Interviewer: The target is a tautomerase family protein, and its sequence, which may be one domain of it, reads: MPLISISLRKGTTPEYRRLVSEALHASMVDVLKIPRDDQFHVFHEVTDDNFVMQPVVFGIPRSRRTLFIQLSFNRRGAGQKAELFRTIVDNLRQRAGVPEEDVMLVAFETARENWWAAGRVVDPATGYDERMTDVPDLPDVPADPGR
The starting binder, a minibinder of 94 residues, reads: GKKEYEYTEFDQKAPKSAEEADAAADAMAEKIKDVSGAEEIRDIIRDFLNGKISIEEADEKLKEVRKENPADISAVALLSFDDELILIFKPEIN

Co-folded model of the target and the binder:
């Protein structure tokens, strides 16, 4: 049940945002093994006065195409998250022409029961809902730290 | 496997004249001159730079050019910031 929030400067187009959305979703499907129809993306087009993003981060210049991407998903292992971030950056470059230096990602991991959709809390045992037609047989969820 | 992606980026200050707008559109089209639909893309960019159509109208027209040329165009999109115009273009790889 991932949610992706994409903040970017006003001046993009629906087709460009489609390219960005498809790159992100392909990455989530490929790495996190979510169902293909489990796509929840919100774009925040922001005027310059409301998008205060430093033009240089760690000595690396960024352009006006900076994307601030907030990922919310059920807890995953550190190795899988590192693979996800790399895959996202590669897909954004290859599919939407976004330079690597323009991508800023942060992940907000949730417990499975922290999701409400379609009138229910998500099933904490699976991370999905029994009404889903393409529920994976084995959810890709690591044990909690300390298990 | 991931497809290699090629794109044409064009960083253009707002043109001061129709001649500058035409030259900018021609420069973008030259980078994709072998693609079916390149002249339509040029005309759309020229109309946008001359203020004849909005960015939203240009986006819709470019989407139609992609749909009309599915063997040659995988993606085409515009970004327009104050004094920059960027054309994202990805050819279809057979």
């Amino acid at each position: 049940m991932p949610l992706i929030s994409i903040s970017l400067r006003k001046g993009t187009t629906p087709e460009y945002r489609r390219l960005v959305s498809e790159a992100l979703h392909a990455s989530m499907v490929d790495v996190l093994k979510i169902p293909r129809d489990d796509q929840f993306h919100v774009f925040h087009e922001v005027t310059d006065d409301n998008f205060v993003m430093q033009p240089v981060v760690f000595g690396i210049p960024r352009s006006r195409r900076t994307l601030f991407i907030q990922l919310s998903f059920n807890r995953r292992g550190a190795g899988q998250k590192a693979e996800l971030f790399r895959t996202i950056v590669d897909n954004l470059r290859q599919r939407a022409g976004v330079p690597e230096e323009d991508v800023m990602l942060v992940a907000f991991e949730t417990a499975r029961e922290n999701w409400w959709a379609a009138g229910r809390v998500v099933d904490p045992a699976t991370g999905y809902d029994e009404r889903m037609t393409d529920v994976p047989d084995l959810p890709d969820v690591p044990a909690d730290p300390g298990r | 496997g991931k497809k290699e992606y090629e794109y044409t980026e064009f960083d253009q200050k707002a043109p001061k004249s129709a001649e500058e707008a035409d030259a900018a559109a021609d420069a973008m089209a030259e980078k994709i001159k072998d693609v079916s639909g390149a002249e339509e893309i040029r005309d759309i960019i020229r109309d946008f730079l001359n203020g004849k159509i909005s960015i939203e109208e240009a986006d819709e027209k470019l989407k139609e050019v992609r749909k009309e040329n599915p063997a040659d165009i995988s993606a085409v999109a515009l970004l327009s910031f104050d004094d920059e115009l960027i054309l994202i273009f990805k050819p279809e790889i057979n």
What kind of protein is this target?

Designer: A member of a family of small enzymes that typically use a proline at the start of the chain as the catalyst. Everything I say about it here is computed, not measured: a structure prediction model supplies the poses, and the effect of each swap is inferred from how well that model rates the interface.

Interviewer: And the site?

Designer: It is mixed and highly charged. A loop, K10 to T13, leads into a helix carrying E15, Y16, R18, L19 and E22. Beside them lie R64 and R65 in another loop, and a helix end running from D90 to A96. The starting binder meets the first loop and E15 with its helix 3 and strand 2, and its strand 3 reaches R65.

Interviewer: Each round is judged against the working design, meaning the best so far. Round one is K2Y with I55L. Is the pair deleterious to binding of the target?

Designer: No; it is predicted to be advantageous, so both swaps enter the working design. Position 55, in helix 3, touches T13 as isoleucine, and as leucine it covers G11 too. Position 2, in the opening loop, goes from no steady contact to a light touch on the target's Q94. Leucine's differently branched side chain may suit the small residues of that loop better, but the two swaps are not separated.

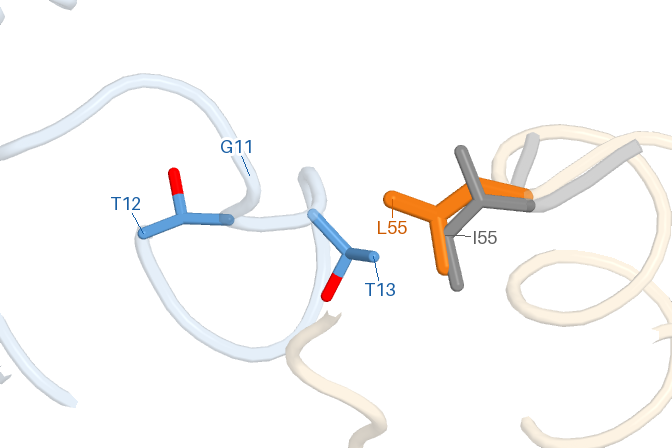
I55L beside the target's G11, T12 and T13: old side chain gray, new one orange, target residues blue. The close-ups each come from a single predicted structure, whose polar contacts are dashed; the discussion ignores those that don't recur across predictions.

Interviewer: Round two is Y7I, A75G and K90R. How do they alter the way the binder recognises the target?

Designer: Recognition improves, by the model's estimate, and all three are carried forward. In the first loop, I7 rests against Q94 and R95, where Y7 has no steady contact. In strand 3, K90 only grazes Q94 and R95, while R90 forms a salt bridge with E22 and hydrogen-bonds to the backbone of R95, despite having R18's like charge nearby. In strand 2, G75 gives up A75's contact with L19. Arginine's larger, flatter charged group may explain part of the gain, though the trio is tested only as a set.

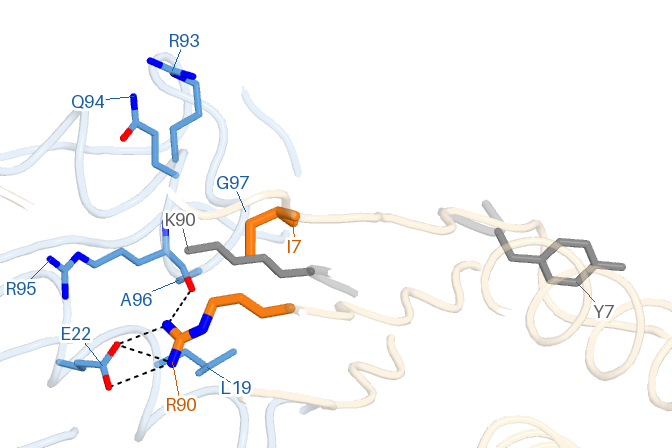
Y7I and K90R near the target's E22, Q94 and R95.

Interviewer: Round three is D59E with L79F. Label the variant as gain, loss or neutral with respect to binding.

Designer: Loss, and a large one in the prediction, so the working design stays as it was. D59, in helix 3, hydrogen-bonds to T13 and to the backbone of E15 and lies against both residues. E59 keeps the two bonds but not the contact with E15's side chain. In strand 2, F79 keeps L79's contacts with T12 and Y16 and adds R65, while neighbouring L78 loses its backbone bond to T13. Perhaps the longer acid or the bulkier ring upsets a close fit; the pair can't say which.

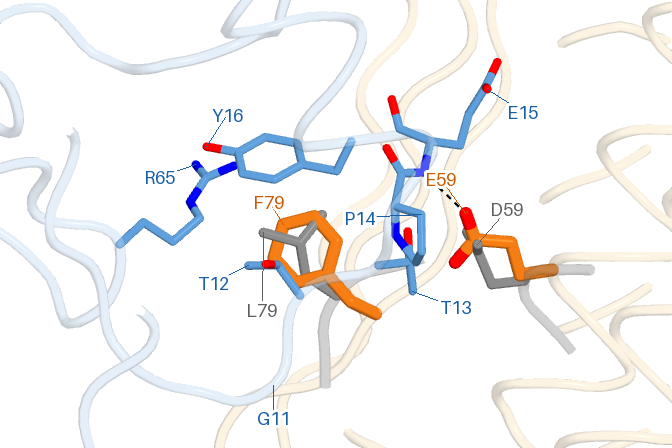
D59E and L79F near the target's T12, T13, E15, Y16 and R65.

Interviewer: Round four is Y5A, A77H and R90E. I'm curious whether they leave the target bound more firmly than the working design does.

Designer: No, far less firmly, the model predicts, and none is kept. Y5 lays its ring on Q94 and R95; A5 has only a backbone bond to Q94 and a contact with A96. H77 keeps A77's contact with E15 but trades Y16 for L19. E90 gives up the bridge to E22 and the bond to R95's backbone, keeping only a contact with L19. New salt bridges, E4 to R93 and K63 to E15, don't rescue the set. The lost ring and the reversed charge are both plausible causes.

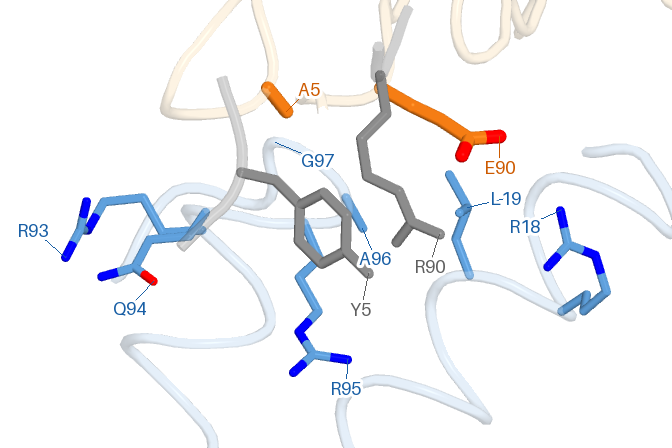
Y5A and R90E near the target's R18, L19, Q94, R95 and A96.

Interviewer: Round five is D59N, R66Q and I86N. Is this set deleterious to binding?

Designer: Yes, strongly deleterious by prediction, and the working design stands. The model can't place this variant with confidence, so its new contacts are unknown. What is at stake is clear: D59's bonds to T13 and to E15's backbone, R66's salt bridge with E15 from the same helix, and I86's contact with R65 from strand 3. The set removes two charges and puts a polar amide where a greasy side chain was, and any of these could hurt.

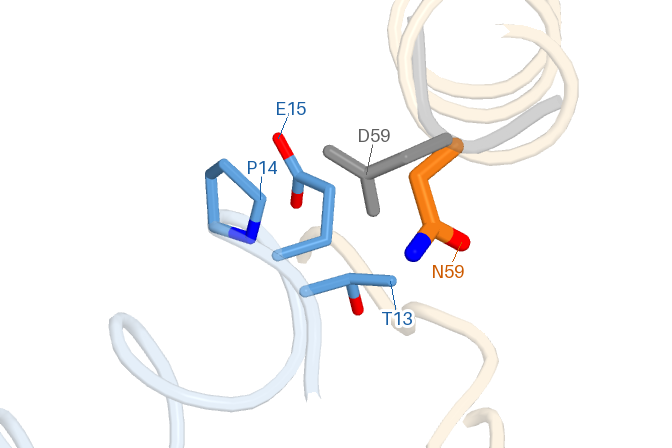
D59N laid onto the working design's pose, near the target's T13, P14 and E15.

Interviewer: Round six is R46A with R90E. How does the pair alter recognition of the target?

Designer: Recognition worsens, and by a wide margin in the model's view, so the pair is dropped. Position 46, in helix 2, has no steady contact before or after. E90 does find a salt bridge with R18, but it now sits near E15 and E22, whose charges match its own, and the bonds R90 makes to E22 and R95 are gone. Contacts from Y2, I7 and E9 go as well. Repulsion from the two glutamates is a likely reason, although R90E is not tested by itself.

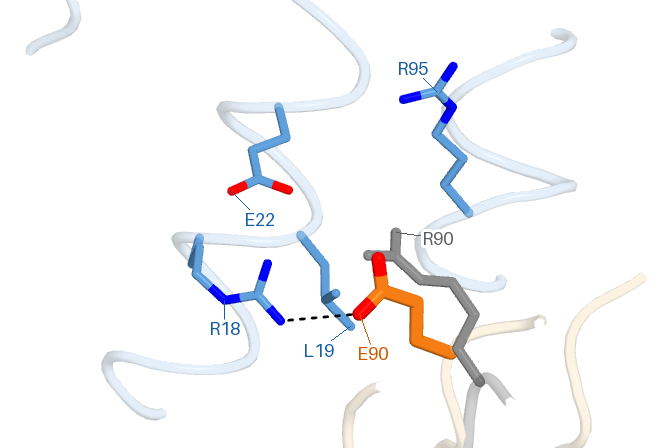
R90E among the target's R18, L19, E22 and R95.

Interviewer: Round seven is R66V with V76L. Gain, loss or neutral?

Designer: Loss, a plain one, as predicted, and the pair is not kept. R66 bridges to E15 and lies along R18; V66 has no steady contact at all. In strand 2, position 76 merely brushes E15 with either side chain. D59 and K63 also lose contacts with E15. Valine has no charge to offer that glutamate, which probably matters, though V76L comes along with it.

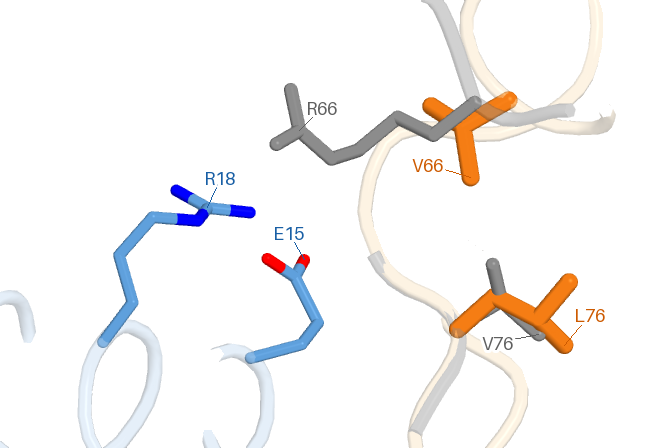
R66V and V76L near the target's E15 and R18.

Interviewer: Round eight is S74A with D82Y. Does it leave the target bound more firmly than the working design does?

Designer: No, much less firmly, according to the model, and the working design is unchanged. S74, in strand 2, bonds to R18 through its backbone, which alanine also has. D82, in the loop after that strand, sits near the target's D48, a like charge that tyrosine would remove. Neither fact accounts for a large loss, and the variant's own pose is too uncertain to help.

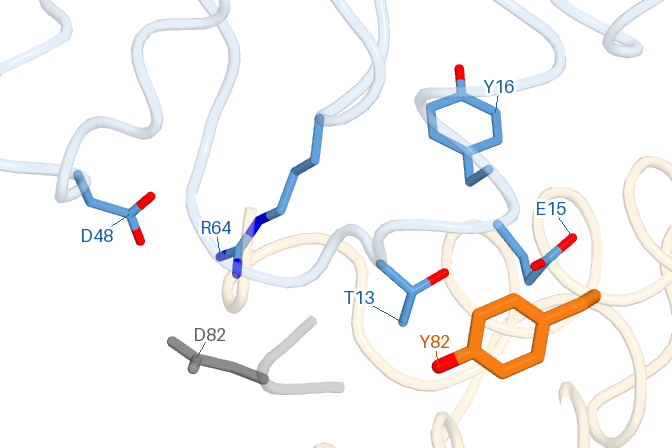
D82Y laid onto the working design's pose, near the target's D48 and R64.

Interviewer: Round nine is K63Q with D82V. Is it deleterious to binding?

Designer: Yes, severely so by prediction, and neither swap is kept. K63, in helix 3, lies against E15, and glutamine would take away its positive charge. D82V again removes the acid near D48. The pose is unreliable here too, so I can only suggest that the lost attraction to E15 contributes; the contacts don't show why D82V would cost anything.

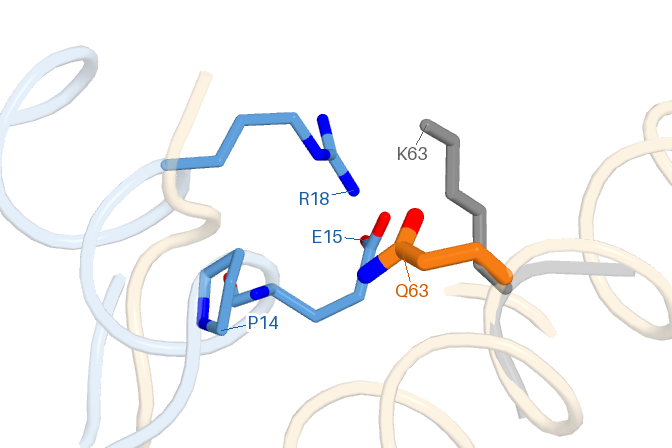
K63Q laid onto the working design's pose, near the target's P14, E15 and R18.

Interviewer: Round ten is Y2L, E4D and L79Y. How do they alter recognition?

Designer: Recognition is expected to worsen, plainly though not drastically, so the set is set aside. L2 moves from N91 to its neighbour D90. D4 brushes Q94 just as E4 does. Y79 keeps L79's contacts with T12 and Y16 and adds a hydrogen bond to R65. On paper little is lost, and the contacts don't explain the result.

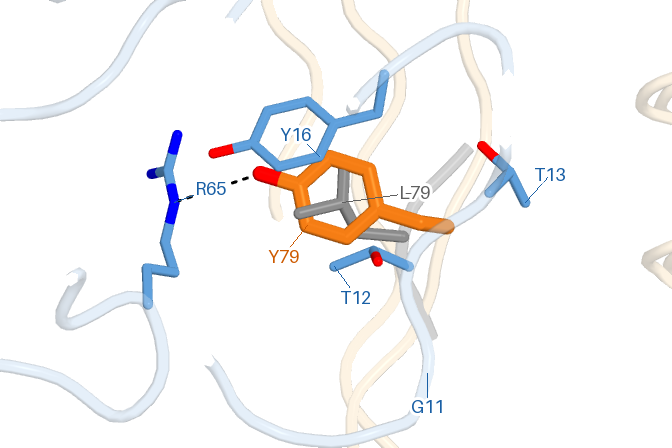
L79Y near the target's T12, Y16 and R65.

Interviewer: Round eleven is L79I, D82E and I86D. Gain, loss or neutral?

Designer: Loss, a large one in the model's ranking, and the working design holds. I79 keeps Y16 and swaps T12 for R65. E82 is still an acid near D48. D86 forms a salt bridge with R65 where I86 makes a greasy contact, and Y2 loses its hold on N91. Burying a charge in place of a hydrophobic side chain may cost more than the bridge returns, but three swaps share the blame.

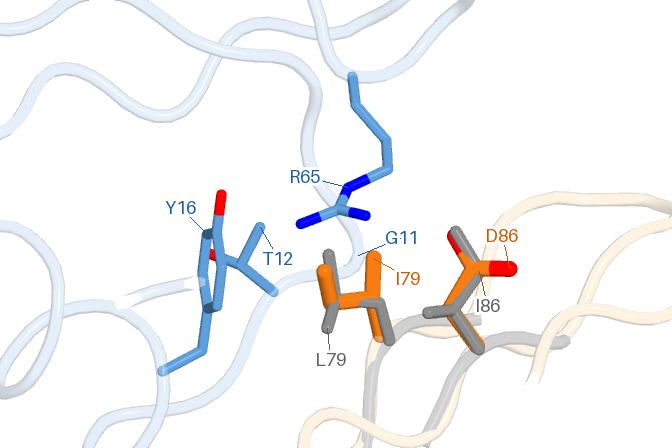
L79I and I86D near the target's T12, Y16 and R65.

Interviewer: Round twelve is Y2I, D59E and D83T. Does the target end up bound more firmly than by the working design?

Designer: No, far less firmly in the prediction, and none of the three is kept. I2 has no steady contact, where Y2 covers N91. E59 keeps its bond to E15's backbone but loses the one to T13. In the loop after strand 2, D83 lightly touches R64, and T83 doesn't. A lost ring, a longer acid and a lost negative charge all fit the result, and the set doesn't rank them.

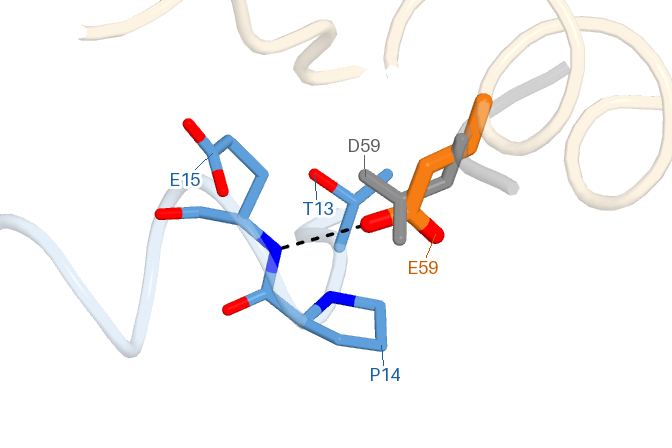
D59E near the target's T13, P14 and E15.

Interviewer: Round thirteen is D59E with L79A. Is it deleterious to binding?

Designer: Yes, highly deleterious, the model predicts, and the working design remains. E59 keeps every contact D59 has and adds P14, but its charge now sits close to the like charge of E15. A79 still meets T12 but no longer reaches Y16, as a small side chain might not. Either crowded charge or lost bulk could be behind the drop.

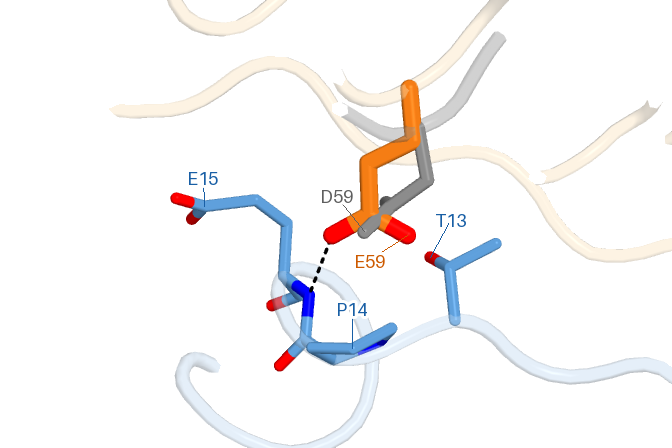
D59E near the target's T13, P14 and E15.

Interviewer: Round fourteen is K3D, D59Q and I88G. How do they alter recognition?

Designer: Recognition worsens greatly by the model's reckoning, so all three are left out. K3 grazes Q94 and R95 from the first loop, and I88 brushes Y16, L19, R65 and A96 from strand 3. D59 is the one with firm bonds, to T13 and E15's backbone. No reliable pose exists for the variant. Glutamine is both longer than aspartate and uncharged, which probably doesn't help.

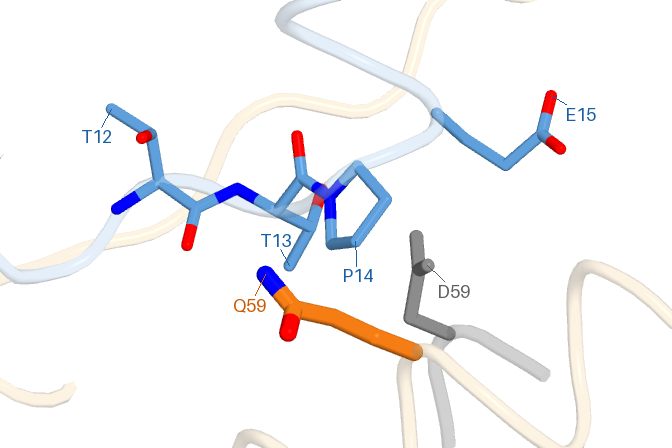
D59Q laid onto the working design's pose, near the target's T13, P14 and E15.

Interviewer: Round fifteen is E9Y with L79I. Gain, loss or neutral?

Designer: Neutral, as predicted: about level with the working design, which therefore stays. In strand 1, E9 has a salt bridge with R65, while Y9 only brushes that arginine. I79 keeps both of L79's contacts, T12 and Y16. Isoleucine is as greasy as leucine and similar in size, so an even exchange there is plausible. The bridge from E9 may matter little, unless one swap hides the cost of the other.

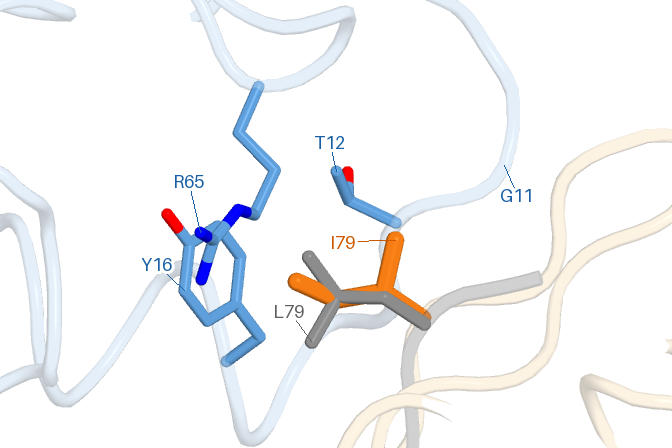
L79I near the target's T12, Y16 and R65.

Interviewer: Round sixteen is G1N with D83W. Is the target held more firmly than by the working design?

Designer: No, much less firmly by prediction, and the pair is rejected. G1 grazes D30 and D83 grazes R64; N1 and W83 have no steady contact. Y2 also comes away from N91. Tryptophan brings bulk without the negative charge that suits R64, a possible reason, though the contacts given up directly are slight for so large a drop.

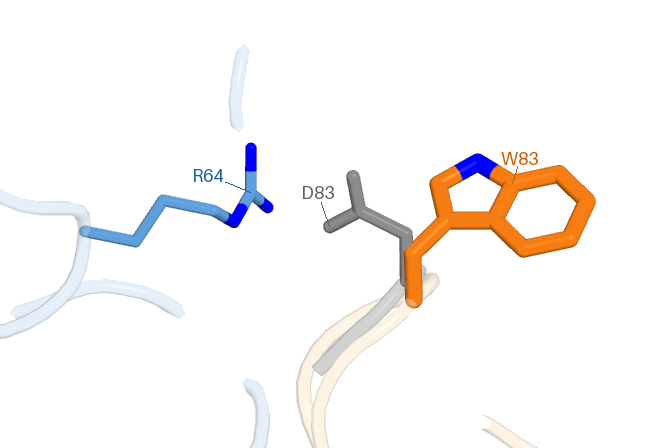
D83W near the target's R64.

Interviewer: Round seventeen is L55T, S80L and F81M. Is the set deleterious?

Designer: Yes, heavily so in the model's estimate, and the working design is kept. T55 only skims T13, where L55 covers G11 and T13. In strand 2, L80 loses the backbone-to-backbone bond that S80 has with G11. Next to it, F81 lies across K10, G11, R64 and R65, while M81 makes only light touches. The set trades away greasy surface and an aromatic ring on the same loop, which likely weakens the grip there.

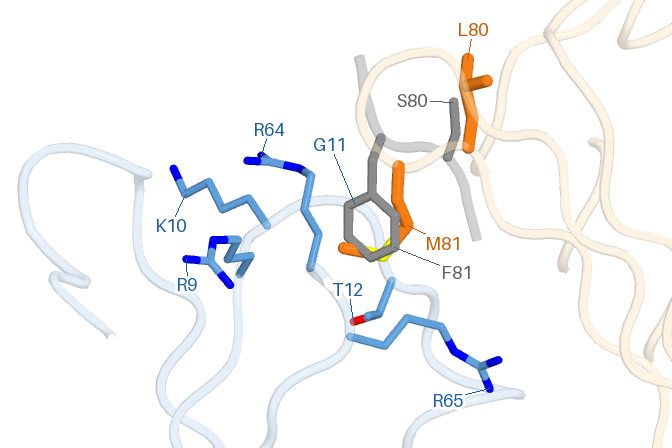
S80L and F81M near the target's K10, G11, R64 and R65.

Interviewer: Round eighteen is D59E with D83A. How does the pair alter recognition?

Designer: Recognition is predicted to worsen sharply, and neither swap is adopted. The variant has no pose worth trusting, so I can't say what E59 touches here. Alanine would remove the acid beside R64. The longer acid at 59 and the missing charge at 83 are both reasonable suspects.

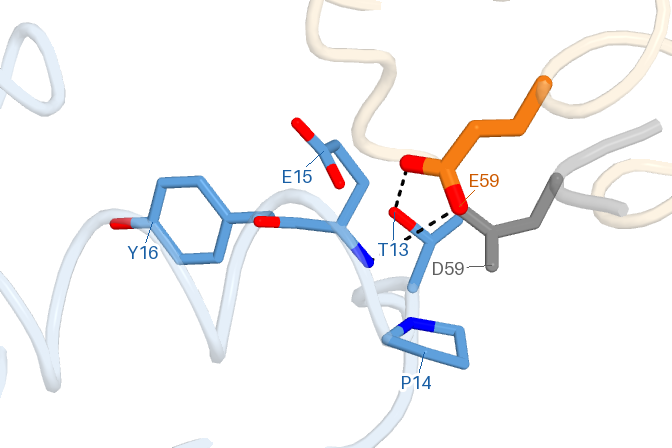
D59E near the target's T13, P14, E15 and Y16.

Interviewer: Which design comes out best?

Designer: The one set in round two, with K2Y, Y7I, I55L, A75G and K90R. It is predicted to bind far better than the start, and its sequence reads: GYKEYEITEFDQKAPKSAEEADAAADAMAEKIKDVSGAEEIRDIIRDFLNGKISLEEADEKLKEVRKENPADISGVALLSFDDELILIFRPEIN

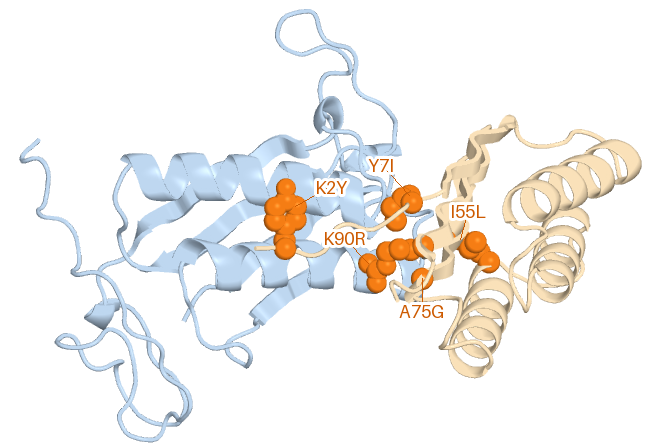
The whole final complex, target pale blue and binder pale orange, with side chains that differ from the start as orange spheres.

Interviewer: So what does this target want from a binder?

Designer: The predictions favor a short acid at 59, bonded to T13 and the backbone of E15. Asparagine, glutamine and glutamate there all sit in heavily losing sets, though never alone. They favor positive charge facing the target's acids: R66 and K63 towards E15, and R90 towards E22. Glutamate at 90 is best avoided, having lost badly in two different sets.

Around the K10 to T13 loop they favor grease: leucine at 55 and the aromatic F81. Position 79 seems to accept leucine or isoleucine, while alanine, phenylalanine and tyrosine appear only in losing sets. I86 looks best left hydrophobic, even though an acid there can bridge to R65. Near N91, Q94 and R95, the best design uses Y2, Y5 and I7.

I'd also leave D82 and D83 alone. Every set that changes either one loses, although the contacts explain this poorly at 82. E9 looks more open to change. Most of these swaps were tested in company, so they are leads to test one at a time, and whether any of these designs really binds is still unknown.